# Reading an antibody interface, one edit at a time

## The starting design: how does it sit on the target?

The target is a DUF1540 domain-containing protein from Eubacteriales, and the binder is an antibody Fv with a heavy and a light chain. Structures here are modelled, and whether an edit strengthens, weakens or preserves binding is likewise a computed judgement, not a measurement. Whether any of these designs binds in reality is unknown.

Target sequence: MSTIQEEFFSGFCRTANETRTVACEYACGTDGSVELTEFGCDFEKCVNSSACLILAQAREHEKQG

Starting design: VH: EVQLVESGGGLVQPGGSLKLSCAASGFTISDRYAHWVRQASGKGLEWVGRIYPKRYDYATAYAASMRGRLTISRDDSKNTAFLQMNSLKSDDTAMYYCVIERAFIFYQWGQGTLVTVSS VL: DIVMTQSPLSLSVTPGEPASISCRSSQSLVASKGVSLVEWYLQKPGQSPQPLIYLASNRLSGVPDRFSGSGSGTDFTLKIIRVEAEDAGTYYCMQRINEPYTFGQGTRLEIK

Co-folded model of the target and the binder:
């Protein structure tokens, strides 16, 4: 049904105070949909998530397909 | 509280079968990868196999040494994964761990269930 | 199968001293963007393994900063700046680039 796409994005992480790379999983549907299904950061409920440069890249990739 | 509990281990004769269960509580496994990892007494860790969530049609993969003798399954309505083992051999004696992936990490491990294969 | 080789297989360290554990893979573990797919786990006596580091150098939340991972390609190192009694156990590296996922044979760390 869906296929797996794996991507990696890097940026400065304020929570870790360092540049990090995050693995991301996308489920790719036969209808052309691309949905972020896993954001590979172990910081649960990160206080900086609204300004996370890495997450922003992951969401932008979702839009571009 | 978050828990992952394996059960179903025990003593079995060579050629026998066992079905292991891995029950999660305090979190939901339905959208996560589930793995089985084993460890013989005094030895290292060996990945056994995994099952994908529903979005990937519950696809399974197994270590080559285990192929044909194992079936990994899940029942998401019971928040539980399973490992069916058949044609057991003495070198299958090990502690069997259930592992639930989070953030691409083998994050949540159960306590393990011991399988002993002996005549 | 990718073989992961650890050295040393056993260490005995005085509290407060550093420890260093090497892990070498039989194949490159580099994915896209130059990321190495290596994780480090600690199994304390009588316990299940617990993750310490992923993507070769990312420390998990709650792991003390005395732990660090480094390396790229085929050679990786876990370091502990000042070993504490609670660090005793067996350390495993694991590659995550190809199934079957494979572990190193383990390094037992004892505290003198």
């Amino acid at each position: 049904m869906s296929t797996i796409q794996e991507e990696f994005f890097s940026g400065f992480c304020r929570t870790a105070n360092e540049t990090r790379t995050v693995a991301c999983e996308y489920a790719c549907g036969t209808d052309g949909s691309v949905e972020l299904t896993e954001f590979g950061c172990d910081f649960e409920k990160c206080v900086n998530s609204s300004a996370c440069l890495i997450l922003a890249q992951a969401r932008e990739h979702e839009k571009q397909g | 509280e978050v828990q992952l509990v394996e059960s179903g281990g025990g003593l079995v004769q060579p050629g026998g079968s066992l079905k292991l269960s891995c029950a999660a509580s305090g979190f939901t496994i339905s959208d996560r990868y589930a793995h089985w990892v084993r460890q013989a007494s005094g030895k290292g860790l060996e990945w056994v196999g995994r099952i994908y969530p529903k979005r990937y049609d519950y696809a399974t993969a197994y270590a080559a040494s285990m192929r044909g003798r194992l079936t990994i399954s899940r029942d998401d309505s019971k928040n539980t994964a399973f490992l069916q083992m058949n044609s057991l051999k003495s070198d299958d004696t090990a502690m069997y761990y259930c592992v639930i992936e989070r953030a691409f990490i083998f994050y949540q491990w159960g306590q393990g269930t011991l399988v002993t294969v002996s005549s | 199968d990718i073989v992961m080789t650890q050295s040393p297989l056993s260490l005995s360290v005085t509290p407060g001293e550093p420890a260093s554990i090497s892990c070498r893979s039989s194949q490159s573990l580099v994915a896209s963007k130059g990321v190495s797919l290596v994780e480090w786990y600690l199994q304390k006596p009588g316990q299940s393994p617990q993750p310490l580091i992923y993507l070769a150098s990312n420390r998990l939340s709650g792991v003390p900063d005395r732990f660090s991972g480094s390396g790229s390609g085929t050679d990786f190192t876990l370091k502990i700046i000042r070993v504490e009694a609670e660090d005793a156990g067996t350390y495993y590296c694991m590659q995550r680039i190809n199934e079957p996922y494979t572990f190193g044979q383990g390094t037992r760390l004892e505290i003198k």

Residues are numbered sequentially along each chain. In the starting model, the antibody covers target strands rich in acidic side chains, with a few greasy ones among them. Heavy Y52 packs against target I4. Heavy R55 forms a salt bridge with target E25, which heavy Y33 and Y56 also contact. Heavy F104 lies against target A23, C24, E25, E38 and G40. On the light side, A31, K33, V35 and L37 surround target F8, while Y54, N58, R59, L60 and S61 sit near target R20 and D42.

Each variant below carries one edit and is compared with the incumbent, the best design so far. The starting design is the first incumbent.

## Light S to N at position 61

Light S61 is in CDR-L2, at the edge of the interface. What happens when this small polar residue becomes a larger polar amide?

Result: S to N at position 61 is predicted to be harmless, ranking level with the incumbent, which stays. Before and after, the residue's backbone hydrogen-bonds to target D42 and its side chain rests against target F43. A likely reason is that the main polar contact comes from the backbone, which the edit leaves in place.

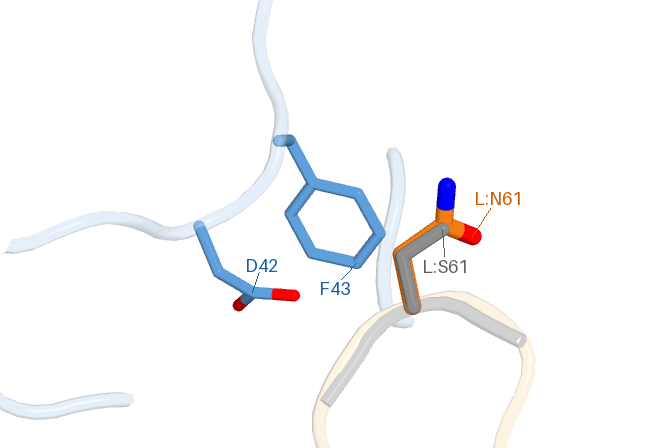
Close-up of light S to N at position 61, with the old side chain gray, the new one orange, and target residues D42 and F43 blue. Here and below, any dashes link polar atoms that lie close in one sampled model; the text follows the consensus of the predictions, so the two can differ.

## Heavy A to H at position 103

Heavy A103 is in CDR-H3, with almost no side chain. Does a ring that can hydrogen-bond improve matters?

Result: The variant with A to H at position 103 ranks about the same, so the incumbent is unchanged. The alanine already has a backbone hydrogen bond to target E38 and touches G40 and C41. Histidine keeps these and adds side-chain hydrogen bonds to E38 and the backbone of C41, plus packing on D42. Neighbouring heavy R102 also gains a salt bridge with target E44. The contacts alone don't explain why so many additions bring no predicted gain.

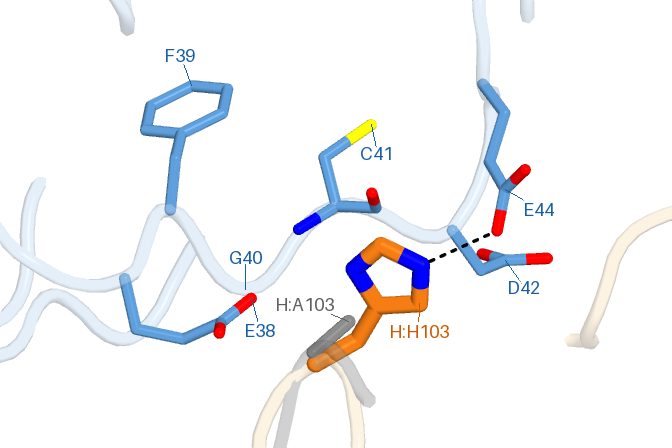
Close-up of heavy A to H at position 103, with target residues E38, F39, G40, C41, D42 and E44.

## Heavy Y to K at position 52

Heavy Y52 is in CDR-H2, facing target I4. Can a flexible, charged chain replace its aromatic ring?

Result: Y to K at position 52 is predicted to be harmful. The variant ranks lower and is dropped. Tyrosine packs on target I4, whereas lysine makes only slight contact with it. The probable reason is that a charged side chain is a poor partner for a greasy isoleucine.

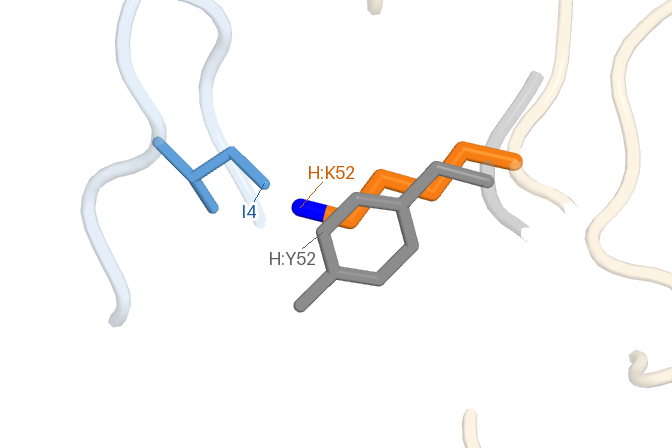
Close-up of heavy Y to K at position 52, with target residue I4.

## Light N to Q at position 58

Light N58 is in CDR-L2, near target R20 and T21. What does a slightly longer side chain with the same amide group do?

Result: This variant ranks higher, and N to Q at position 58 is carried forward in the new incumbent. Asparagine packs on target R20 and hydrogen-bonds to the backbone of T21. Glutamine retains both contacts and also packs on T21, though light Y54 loses a hydrogen bond to the backbone of D42. The extra length plausibly helps by adding contact without giving up the amide.

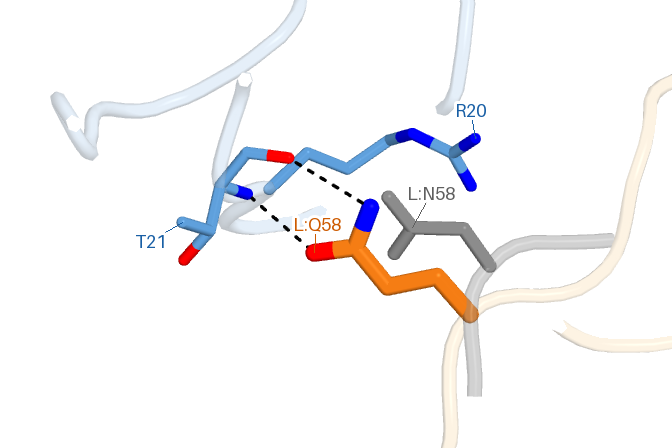
Close-up of light N to Q at position 58, with target residues R20 and T21.

## Heavy Y to I at position 33

Heavy Y33 is in CDR-H1, beside target E25. Is it wise to trade a polar aromatic residue for a smaller, purely greasy one?

Result: Y to I at position 33 is predicted to be helpful, and the variant becomes the incumbent. This is not obvious from the contacts: tyrosine's hydrogen bond and packing on target E25 give way to a marginal touch. Elsewhere, heavy Y56 gains packing on target T3 and heavy F104 on E6, while F104 loses E38, and hydrogen bonds from heavy R102 and light S61 to D42 disappear. Perhaps the smaller side chain lets its neighbours settle better, but the contacts don't settle the question.

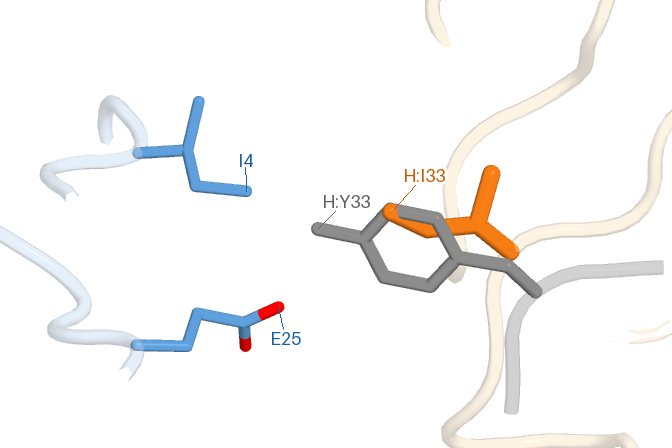
Close-up of heavy Y to I at position 33, with target residues I4 and E25.

## Light S to K at position 32

Light S32 is in CDR-L1, near target E7 and F8. Does a long, positive side chain suit this acidic neighbourhood?

Result: Here the variant ranks lower, and the incumbent keeps its serine. Serine has only marginal contact with E7 and F8, while lysine forms a salt bridge with E7, hydrogen-bonds to the backbone of E6 and packs on F8. Heavy F104 and light L60 and S61 gain contacts too. Nothing in this list accounts for the predicted harm, which shows that a longer list of contacts need not mean a better rank.

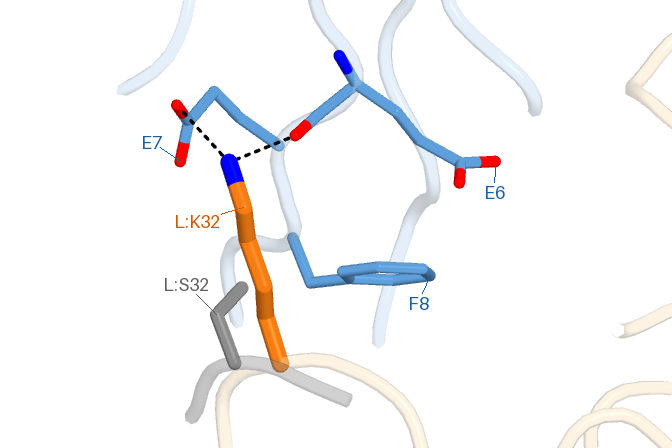
Close-up of light S to K at position 32, with target residues E6, E7 and F8.

## Heavy Y to I at position 52

Heavy Y52 in CDR-H2 is edited again, this time to a greasy residue without a ring. Is greasiness alone enough opposite target I4?

Result: Y to I at position 52 is predicted to be very harmful, ranking far below the incumbent, which stays. Tyrosine's packing on I4 vanishes, and isoleucine finds no steady target contact. Nearby heavy Y56 also loses its packing on target S2 and T3 and its hydrogen bond to E25. Isoleucine is probably too small to fill the space left by the aromatic ring.

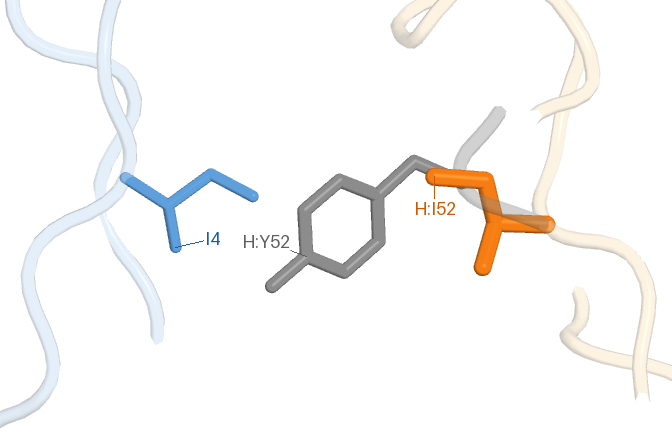
Close-up of heavy Y to I at position 52, with target residue I4.

## Heavy E to S at position 101

Heavy E101 is in CDR-H3 and has no steady contact with the target. Can removing its negative charge matter?

Result: It can, by prediction: the variant ranks higher, and E to S at position 101 joins the incumbent. Serine makes no steady contact either, so any benefit is indirect. Heavy R102 exchanges its salt bridge with target E44 for hydrogen bonds to the backbone of F39 and C41, and heavy F104 now packs on I4 rather than A23. One likely factor is charge, since a glutamate is unwelcome near a target surface that is itself acidic.

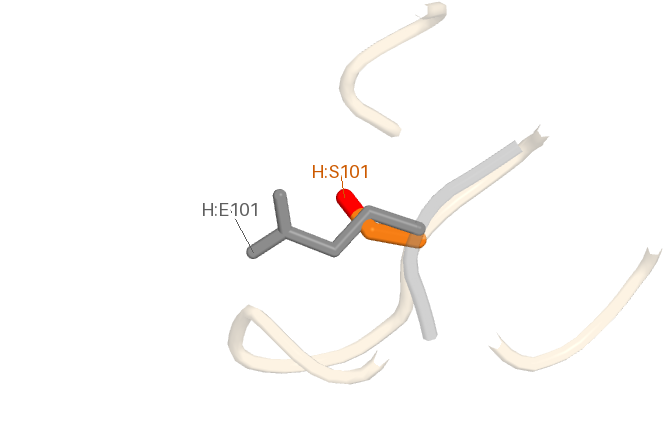
Close-up of heavy E to S at position 101, where no target residue is close enough to be drawn.

## Heavy R to K at position 102

Heavy R102 is the next residue in CDR-H3. Is its positive charge enough, or is arginine itself needed?

Result: R to K at position 102 is predicted to be harmless, and the incumbent stays. Arginine hydrogen-bonds to the backbone of target F39 and C41 and packs on E44. Lysine only grazes E38, F39 and C41. Keeping the positive charge near acidic residues may compensate for the lost contacts.

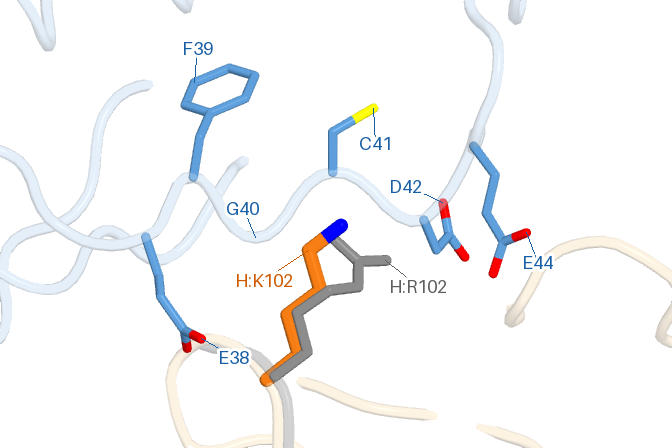
Close-up of heavy R to K at position 102, with target residues E38, F39, G40, C41, D42 and E44.

## Light S to K at position 32, on the new incumbent

The CDR-L1 edit returns, now alongside heavy S101. Does the changed background alter its effect?

Result: This time the variant ranks level with the incumbent, which is retained. Serine now hydrogen-bonds to target E7, and neighbouring light K33 forms a salt bridge with the same residue. Lysine at 32 makes its own salt bridge with E7, hydrogen-bonds to the backbone of E6 and packs on F8, but K33 loses its salt bridge. One positive charge seems simply to take over from another.

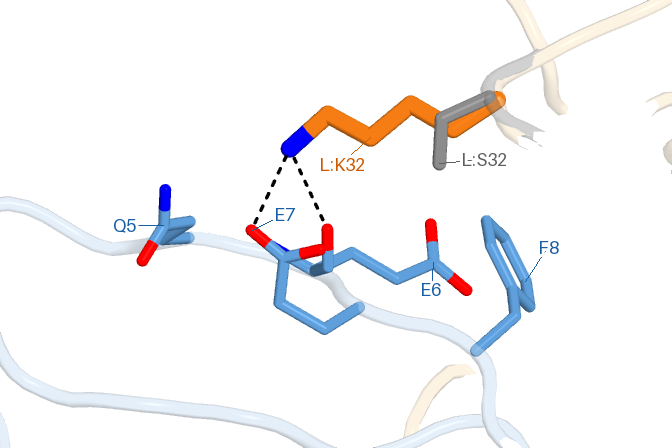
Close-up of light S to K at position 32 on the newer background, with target residues Q5, E6, E7 and F8.

## Light L to R at position 60

Light L60 is in CDR-L2, close to target D42. Would a positive charge be better here than a greasy side chain?

Result: No difference in rank is predicted for L to R at position 60, so leucine remains. Leucine has only slight contact with D42, and arginine forms a salt bridge with it. Heavy R102 also regains a salt bridge with E44. The new pairing may be offset by the cost of stripping water from charged groups.

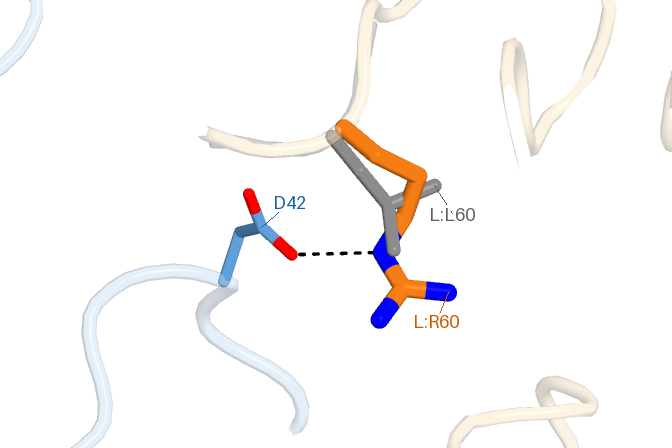
Close-up of light L to R at position 60, with target residue D42.

## Light S to R at position 32

Back in CDR-L1, does arginine at position 32 do any better opposite target E7?

Result: S to R at position 32 looks harmless but no better, and the incumbent holds. Serine's hydrogen bond to E7 is replaced by a salt bridge, with packing on E7 and F8. Once more, light K33 loses its salt bridge with E7, so the charge pairing appears to be exchanged rather than added.

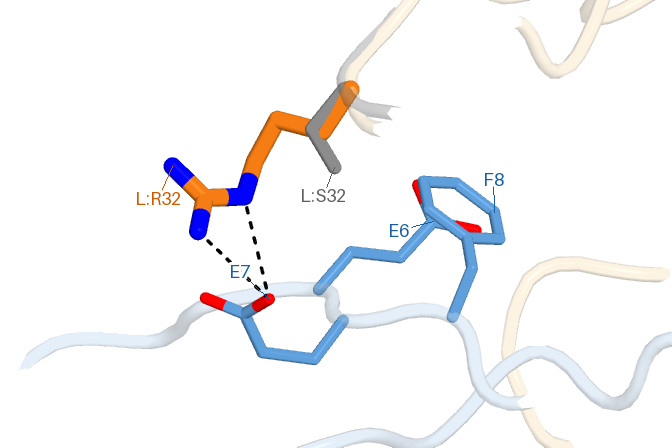
Close-up of light S to R at position 32, with target residues E6, E7 and F8.

## Heavy Y to F at position 56

Heavy Y56 is in CDR-H2, amid several target residues. What is lost when its hydroxyl goes but its ring stays?

Result: Little, it seems: the variant ranks about the same, and tyrosine stays in the incumbent. Tyrosine hydrogen-bonds to target E25, T37 and the backbone of Y26. Phenylalanine loses all of these, yet still packs on S2, T3, I4, E25 and A27. The ring's packing presumably matters more than the hydroxyl.

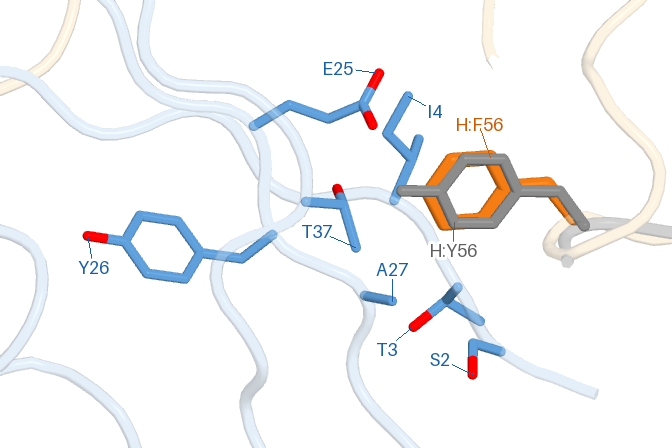
Close-up of heavy Y to F at position 56, with target residues S2, T3, I4, E25, Y26, A27 and T37.

## Heavy D to E at position 57

Heavy D57, also in CDR-H2, lies by target M1. Does lengthening an acidic side chain change anything?

Result: D to E at position 57 leaves the rank essentially where it was, and the incumbent is kept. Both residues pack on M1. The edit preserves the negative charge and adds only a little length, which fits the neutral prediction.

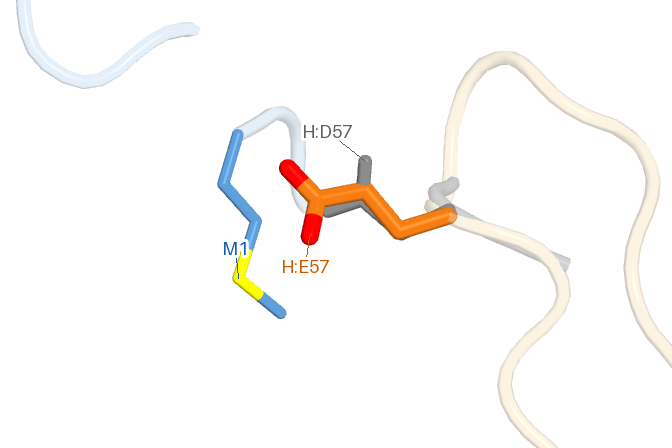
Close-up of heavy D to E at position 57, with target residue M1.

## Light L to K at position 60

Light position 60 is tested with the other common positive residue. Does lysine make more of target D42?

Result: The variant ranks on a par with the incumbent, so L to K at position 60 is not adopted. Lysine replaces leucine's slight contact with a salt bridge to D42, and light Y54 and S61 pack on D42 as well. As with arginine, the gain in pairing may be cancelled by the cost of removing water from the charges.

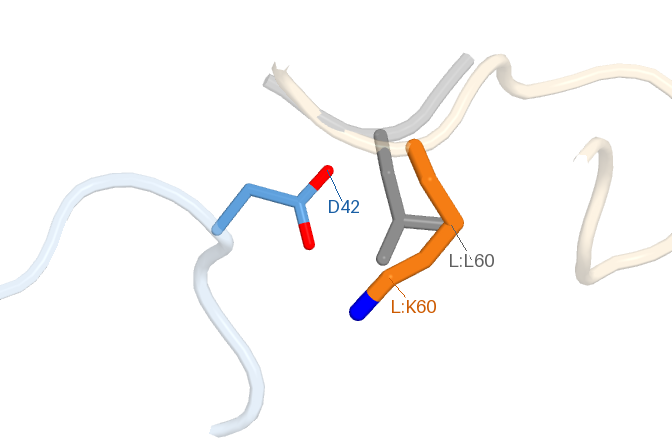
Close-up of light L to K at position 60, with target residue D42.

## Which design is best overall?

The best design carries three edits: light N to Q at position 58, heavy Y to I at position 33 and heavy E to S at position 101. It ranks far higher than the starting design, and its interface is predicted with confidence.

Final design: VH: EVQLVESGGGLVQPGGSLKLSCAASGFTISDRIAHWVRQASGKGLEWVGRIYPKRYDYATAYAASMRGRLTISRDDSKNTAFLQMNSLKSDDTAMYYCVISRAFIFYQWGQGTLVTVSS VL: DIVMTQSPLSLSVTPGEPASISCRSSQSLVASKGVSLVEWYLQKPGQSPQPLIYLASQRLSGVPDRFSGSGSGTDFTLKIIRVEAEDAGTYYCMQRINEPYTFGQGTRLEIK

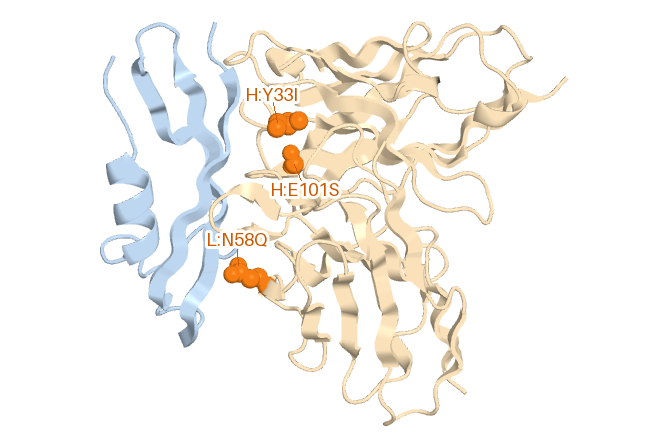
The whole final complex, with the target pale blue, the binder pale orange, and the side chains that differ from the start as orange spheres.

## What does this target want from a binder?

The predictions favor an aromatic side chain at heavy 52, against target I4: both lysine and isoleucine rank lower there. Heavy 56 also appears to want a ring, though only tyrosine and phenylalanine are compared, and the hydroxyl looks dispensable.

At light 58, an amide long enough to reach both R20 and T21 is favored. Heavy 33 favors isoleucine over tyrosine, for reasons the contacts leave open. Around the target's acidic residues, heavy 102 accepts either positive side chain, and heavy 101 does better as neutral serine than as glutamate.

The predictions advise against giving up the ring at heavy 52, and against assuming that every new salt bridge pays. Positive residues at light 32 and light 60 pair with E7 and D42 yet never rank higher, and lysine at light 32 ranks lower on one background.